The target is phosphoglycolate phosphatase from Litoreibacter. The site is a patch of loops, helices and strands that offers a nanobody exposed backbone and a mix of charged and nonpolar side chains.

Target sequence: MKAVIFDLDGTLVHSAPDIHAAANVMLSHAGRDPVTLEQVIGFVGNGIEKLVERCLRATGGVPDDLTPHYAQMNRAYARDLTTLTRLFDGVRETLDMLDLPMALCTNKPEIPARDLCDQLDLTRYFDVITGGDSTPAKKPDPLPLVHTTVALGLTVEECLYVGDSVTDFRTARAAEMSFAYFTGGYQPTPVEGLRPEECFDTWHGLDLSRYA

Starting nanobody: EVQLVESGGGLVQPGGSLRLSCAASGFSFDLWFMSWVRQAPGKGLEWVATILRDNDEKYYVDSVKGRFTISRDNAKKSLYLQMNSLRAEDTAVYYCARGGTFGSSGTFSDHFRHRGQGTLVTVSS

Modelled complex:
């Protein structure tokens, strides 16, 4: 193991509260009832467009043109990107102790991912940031994860991917990369084919080398 | 323990040249991107240049393109910055830093975990 690649939302940061607030601003402008935080946690992980679509479907149906809703979601989220967002307990200590190159591979767009990392003092840990718009495809397609390994100058066999969702699991399997799964994130249902030895439930005292 | 020790700074006239060096130890140097950052008097840190794992991929802030060259020698665990055609605005403390954030939008590296103590470059007539 020569590098570790992380998902962001639900893995390193508890970002759902700010995403929830921004989604409800977007829904209010669309004349819709609000969604709950629990619903938003279930909607996160497949990119902002899918999140907006899921929020609209939950509150009366998906209109023919989603473009104004994407724009409103992006504006609302950018205004309050980290007001409520915090690192999961033990993440900072783990990143401080890890003496290997690190990267992000997230379906969050690259600019907001960088801005979030800047505001939470996370940017200094990562040599590569790959967002959902950095390549032609999003997770669970292996392309953004493989792109990240190439940008690091490494092979998939030399990297460990850390995530919290079925999307992350499928990405790691498709890229043939070692995987570590955080159980405290945003996956509401069991992940078929995930092995117990790939899972961890706390960042405290975590040794990531055992997953490679 | 990660150690980065810069040298080669000094006083130089405008239009002159300097070569900065950084000796690295305590980590696998050839595994990491490496960067130079600088801090002018009374200013924040400014990213100057990043080199990926070998000498083939190099990135520079616009104000130094064509004048500065970053390079590395992985066998000697050393990073270099050749500075030509120096200007008064290049006056700063120059830091060697491990890593450098890279993305599809280009390199963004104003936040670093490990940097040296710095070497002062003064460009004055």
């Amino acid at each position: 193991m020569k590098a570790v690649i992380f998902d962001l939302d639900g893995t390193l940061v508890h970002s759902a509260p700010d995403i929830h607030a921004a989604a409800n601003v977007m829904l209010s402008h669309a004349g819709r009832d609000p969604v709950t935080l629990e619903q938003v946690i279930g909607f996160v992980g497949n990119g902002i467009e899918k999140l907006v679509e899921r929020c609209l479907r939950a509150t009366g149906g998906v209109p023919d043109d989603l473009t104004p809703h994407y724009a409103q979601m992006n504006r609302a989220y950018a205004r309050d990107l980290t007001t409520l967002t915090r690192l999961f307990d033990g993440v900072r200590e783990t990143l401080d102790m890890l003496d290997l190159p690190m990267a992000l591979c997230t379906n969050k767009p690259e600019i907001p991912a960088r801005d979030l990392c800047d505001q939470l003092d996370l940017t200094r840990y990562f040599d590569v940031i790959t967002g959902g718009d950095s390549t032609p495809a999003k997770k669970p397609d292996p392309l953004p994860l493989v792109h990240t390994t190439v940008a690091l100058g490494l092979t998939v066999e030399e990297c460990l991917y850390v995530g919290d969702s079925v999307t992350d699991f499928r990405t790691a399997r498709a890229a043939e990369m070692s995987f570590a799964y955080f159980t405290g994130g945003y996956q509401p249902t069991p992940v078929e084919g995930l092995r117990p030895e790939e899972c961890f439930d706390t960042w405290h005292g975590l040794d990531l080398s055992r997953y490679a | 323990e990660v150690q980065l020790v810069e040298s080669g700074g000094g006083l130089v006239q405008p239009g002159g040249s300097l070569r900065l060096s950084c000796a690295a130890s305590g980590f696998s140097f050839d595994l990491w991107f490496m960067s130079w950052v600088r801090q002018a008097p009374g200013k924040g840190l400014e990213w100057v240049a990043t080199i990926l794992r070998d000498n083939d991929e190099k990135y520079y802030v616009d104000s130094v393109k064509g004048r500065f060259t970053i390079s590395r020698d992985n066998a000697k665990k050393s990073l270099y910055l050749q500075m030509n055609s120096l200007r008064a605005e290049d006056t700063a403390v120059y830091y060697c830093a491990r890593g450098g954030t890279f993305g599809s939008s280009g390199t963004f590296s104003d936040h670093f975990r490990h940097r040296g103590q710095g070497t002062l470059v003064t460009v004055s007539s």

All structures and binding effects here are computed, not measured. Each mutant is compared with the template, the best design so far, which is initially the starting nanobody. Residues are numbered sequentially along each chain.

Is lysine in place of Ser104 a gain, a loss or a wash? This serine, in the binder's CDR3 loop, hydrogen-bonds to target Glu110 through both backbone and side chain. The prediction is a large loss, with no reliable bound arrangement. A long, positive side chain may be unwelcome so near target Arg114.

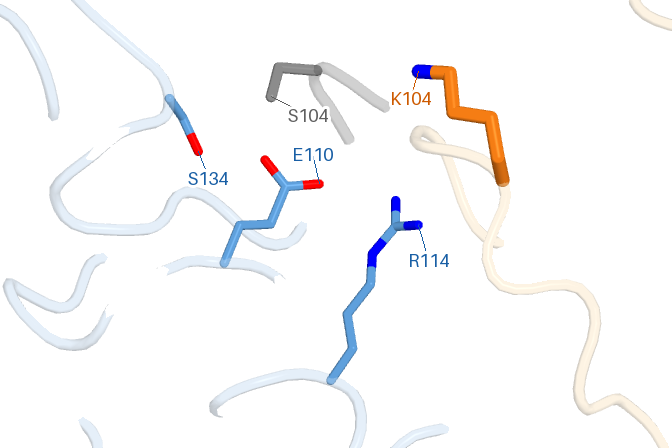
Lysine (orange) in place of Ser104 (gray), overlaid on the template's pose, with target Glu110, Arg114 and Ser134 in blue. These views use one predicted model apiece and draw its polar contacts as dashes; the text follows the consensus of the predictions, so the two can differ.

Next door, the backbone of Ser105 also bonds to target Glu110. Is it true that glutamate in place of Ser105 would impair recognition? True: predicted recognition is badly impaired, and no convincing complex forms. The added bulk, or repulsion from Glu110, could be responsible.

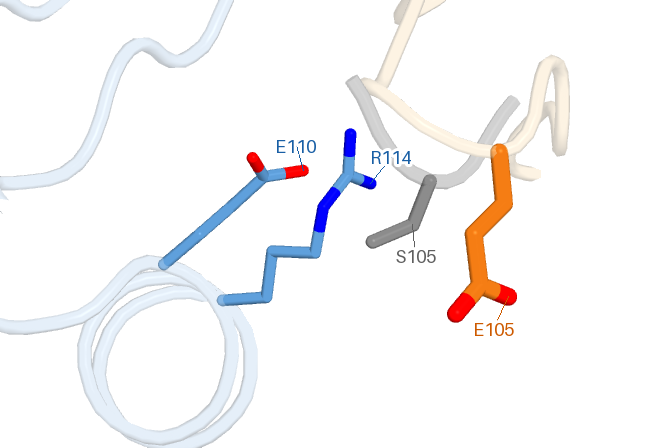
Glutamate in place of Ser105, with target Glu110 and Arg114.

Would a mutant with leucine in place of Phe108, a CDR3 residue that only grazes target Arg114, bind less well than the template? Yes, it is predicted to bind far less well, and its placement is uncertain. So slight a contact does not explain this, though the ring may support the loop's shape.

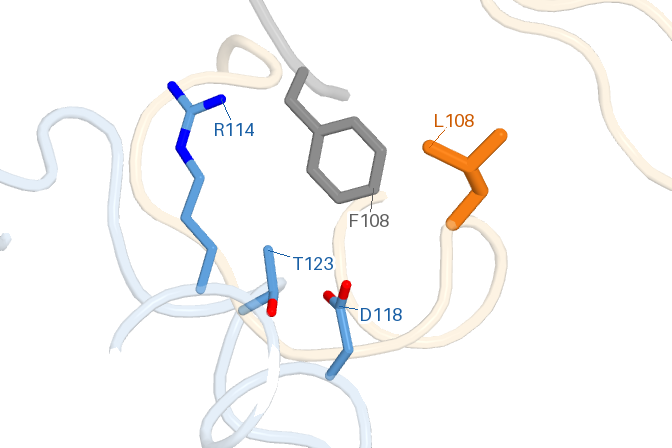
Leucine in place of Phe108, overlaid on the template's pose, with target Arg114, Asp118 and Thr123.

In CDR1, Trp32 rests against target Asp99, Leu100 and Pro101. How does phenylalanine in its place look for binding? Poor: modelled binding deteriorates sharply, leaving no dependable pose. The smaller ring probably covers this target loop less fully.

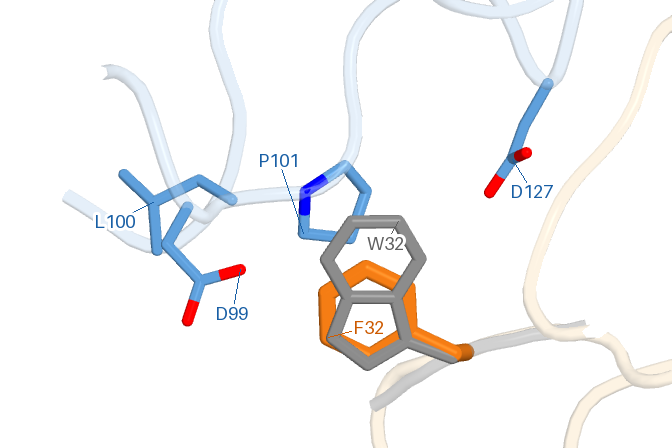
Phenylalanine in place of Trp32, overlaid on the template's pose, with target Asp99, Leu100 and Pro101.

Would tryptophan in place of Phe33, the CDR1 residue lying against target Asp127 and Val128, hurt the binder's grip? Yes, the computed grip is much weaker, and the binder finds no clear position. There may be too little room for a double ring.

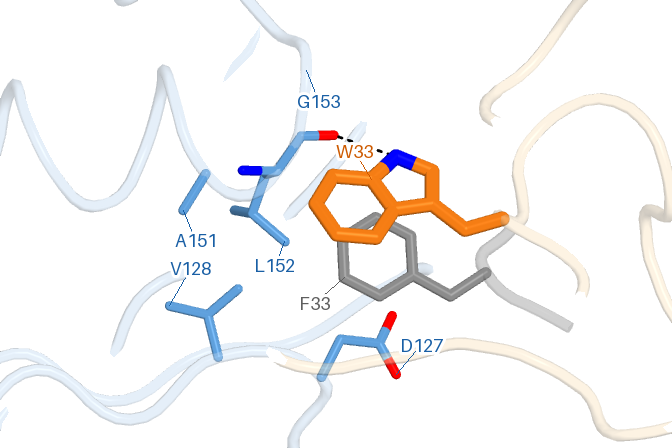
Tryptophan in place of Phe33, with target Asp127, Val128 and Leu152.

Does the binder lose or gain affinity with leucine in place of Arg98 and isoleucine in place of Thr101, both in CDR3? Arg98 forms a salt bridge with target Asp99, while Thr101 hydrogen-bonds to the backbone of target Thr123 and Phe126 and touches Thr123 and Ile129. Predicted affinity falls steeply, and no trustworthy complex emerges. Neither nonpolar side chain can make those polar bonds, a plausible cause, but the blame cannot be divided between them.

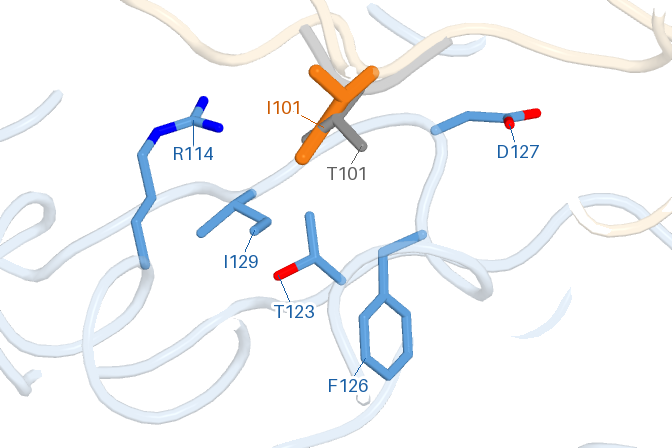
Isoleucine in place of Thr101, with target Thr123, Phe126 and Ile129.

Phe102 in CDR3 pairs backbone to backbone with target Asp127 and Ile129. Is leucine in its place a gain, a loss or a wash? It is a large predicted gain, and this mutant becomes the template. Leu102 keeps the same backbone bonds, while binder Arg53 loses its bond to target Leu152 and binder Ser105 its bond to target Glu110. The contacts do not account for the gain; perhaps leucine fits more easily than a rigid ring.

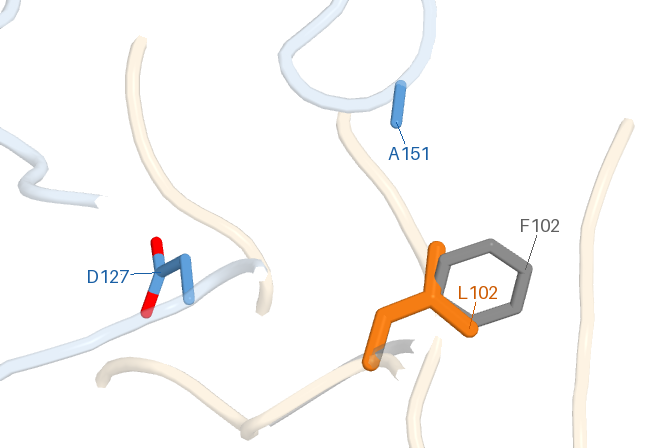
Leucine in place of Phe102, with target Asp127 and Ala151.

Is it true that arginine in place of Ser104, together with leucine in place of Arg113, would impair recognition? Ser104 bonds to target Glu110 and now touches Ser134. Arg113, also in CDR3, bonds to the backbone of target Asp96 and Leu98 and lies against Arg124 and Tyr125. True: modelled recognition suffers greatly, with no settled pose. Leucine cannot reproduce arginine's hydrogen bonds, and position 104 again carries a long, positive side chain, so either replacement could be at fault.

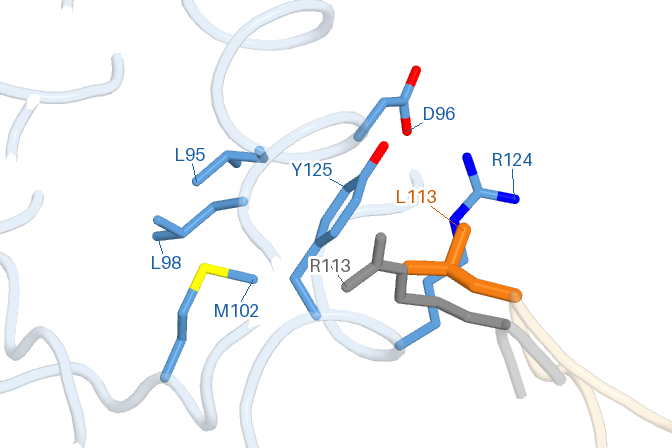
Leucine in place of Arg113, with target Asp96, Leu98, Arg124 and Tyr125.

His111 in CDR3 only brushes target Arg124. Would a mutant with lysine in its place bind less well? No, it is expected to bind better, and it becomes the template. Lys111 packs against Arg124, and the backbone of binder Thr101 gains a hydrogen bond to target Arg114. Since lysine and arginine are both positive, the benefit may come from the flexible chain's fit against Arg124.

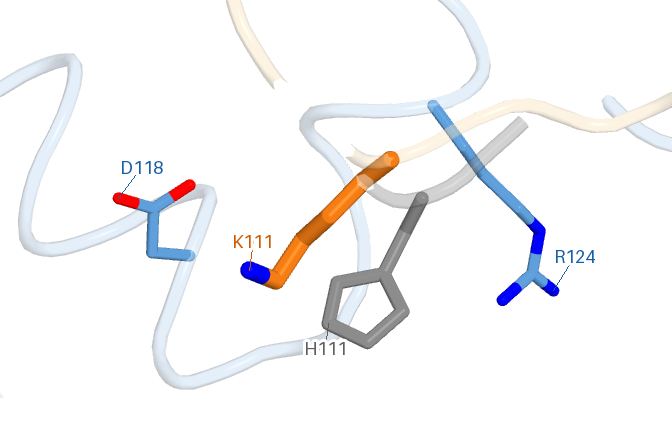
Lysine in place of His111, with target Asp118 and Arg124.

How do proline in place of Ser104 and glycine in place of Ser105 look for binding? Ser104 still engages target Glu110 and Ser134, whereas Ser105 now has no lasting contact. They look promising: predicted binding improves, and both join the template.

Pro104 gives up the serine's contacts and leans on target Arg114, while Gly105 has no steady partner. The backbone bond to Arg114 passes from binder Thr101 to Leu102, and binder Trp32 and Phe33 lose touch with target Asp99 and Val128, respectively. Proline followed by glycine often favors a tight turn, which may suit this loop, although neither replacement can be credited alone.

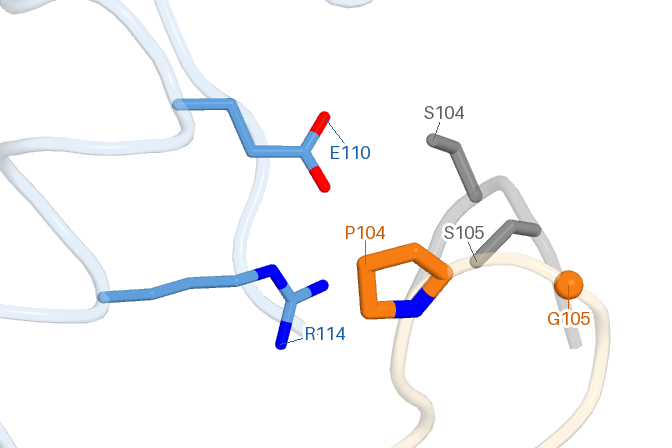
Proline and glycine in place of Ser104 and Ser105, with the earlier binder overlaid on the new pose beside target Glu110 and Arg114.

Would arginine in place of Phe33, with methionine in place of Arg53, hurt the grip? Phe33 now sits against target Asp127 and Leu152, and Arg53 in CDR2 bonds to the backbone of target Gly153. Yes, the predicted grip weakens greatly. Yet Arg33 makes a salt bridge with Asp127 and bonds to the target backbone there and at Ala151, while Met53 merely touches Gly153. The new polar bonds may not repay the cost of burying a charge, losing the ring or losing Arg53's hydrogen bond.

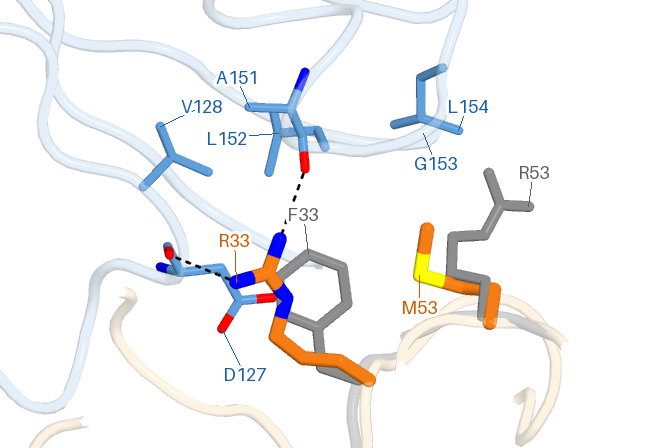
Arginine and methionine in place of Phe33 and Arg53, with target Asp127, Ala151, Leu152 and Gly153.

Is affinity lost or gained with leucine in place of Ser109 and glycine in place of Arg113? In CDR3, Ser109 scarcely reaches target Thr123, while Arg113 bonds to the backbone of target Leu95, Asp96 and Leu98 and rests on Arg124 and Tyr125. Much of the computed affinity is lost, along with any reliable pose. Removing the well-connected arginine seems the likelier cause, but the pair does not isolate it.

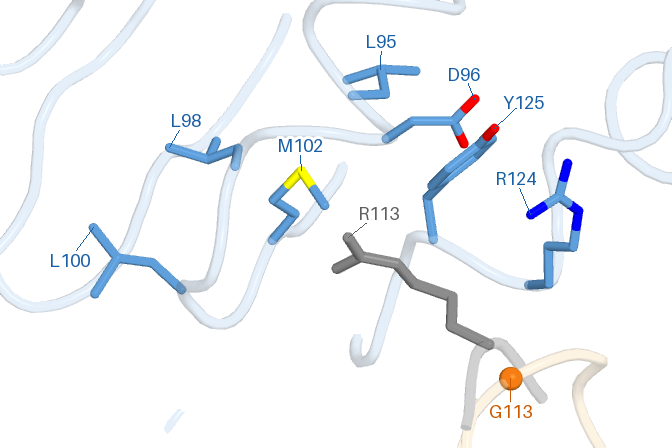
Glycine in place of Arg113, with target Leu95, Asp96, Leu98, Arg124 and Tyr125.

What of glycine in place of Phe33, whose ring meets target Asp127 and Leu152: gain, loss or wash? It is a heavy predicted loss, with no well-defined complex. Glycine presumably leaves a gap. Taken with tryptophan and arginine, this suggests a spot suited to a nonpolar group of about phenylalanine's size.

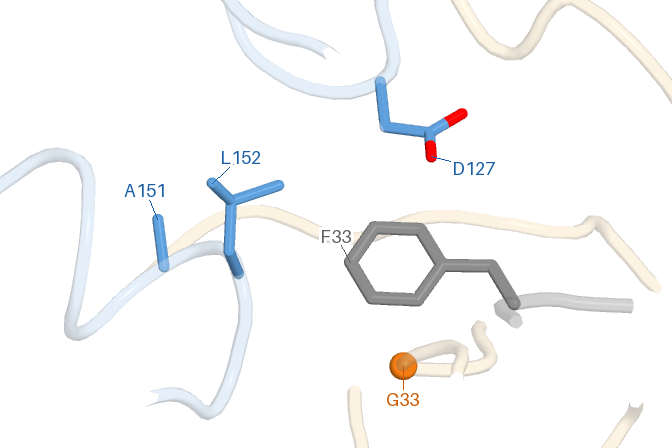
Glycine in place of Phe33, with target Asp127, Ala151 and Leu152.

Gly103 in CDR3 makes only glancing contact with target Arg114. Is it true that glutamate in its place would impair recognition? True, and severely so in the prediction, which leaves the binder's position unresolved. Although glutamate could in principle pair with Arg114, the loop may need glycine's small size or backbone freedom here.

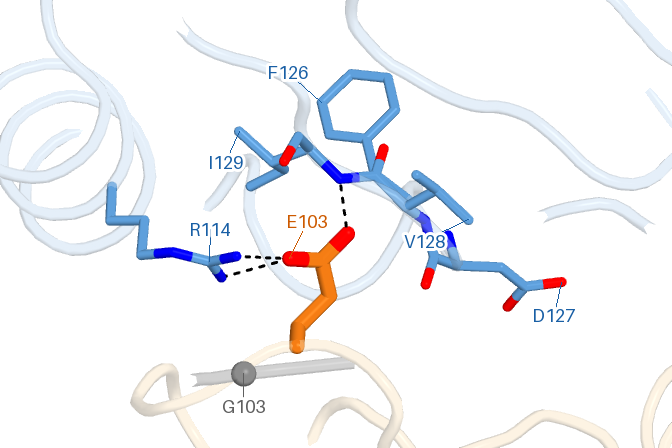
Glutamate in place of Gly103, with target Arg114, Asp127 and Ile129.

Would a mutant with serine in place of Arg98, the salt-bridge partner of target Asp99, bind less well? Yes, it is predicted to bind less well, so the template stands. Ser98 makes no lasting target contact, binder Pro104 leaves target Arg114, and binder Arg113 loses its bond to target Asp96. Binder Trp32, Arg53 and Lys111 gain contacts with target Asp99, Leu152 and Thr123, respectively, but these apparently do not make up for the losses.

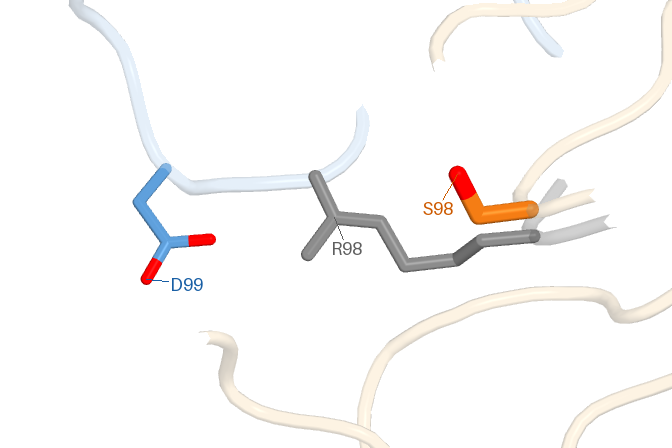
Serine in place of Arg98, with target Asp99.

The best design overall carries Leu102, Pro104, Gly105 and Lys111. It is predicted to bind far better than the starting nanobody, and its interface is modelled with confidence.

Final sequence: EVQLVESGGGLVQPGGSLRLSCAASGFSFDLWFMSWVRQAPGKGLEWVATILRDNDEKYYVDSVKGRFTISRDNAKKSLYLQMNSLRAEDTAVYYCARGGTLGPGGTFSDKFRHRGQGTLVTVSS

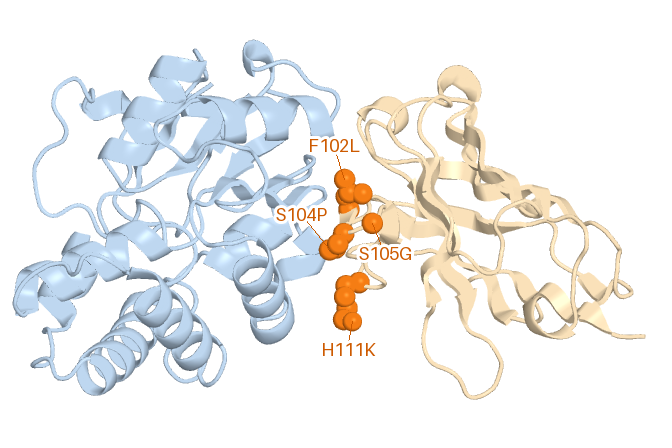
The final complex, with the target in pale blue, the binder in pale orange and the side chains that differ from the start as orange spheres.

Against this target, the predictions favor a CDR3 that hydrogen-bonds to exposed backbone. Binder Thr101 does so at target Thr123 and Phe126, Leu102 at Asp127, and Arg113 at Leu95, Asp96 and Leu98, while binder Arg98 adds a salt bridge to target Asp99. Within that loop they prefer leucine to phenylalanine at 102, glycine at 103, the proline and glycine pair at 104 and 105, phenylalanine at 108 and lysine at 111.

In CDR1 they favor closely sized aromatic rings, with Trp32 on target Leu100 and Pro101, and Phe33 on target Asp127 and Leu152. They argue against resizing those rings, putting long, charged side chains at binder positions 103 to 105, or giving up the arginines at 98 and 113, though the evidence for 113 comes only from paired replacements.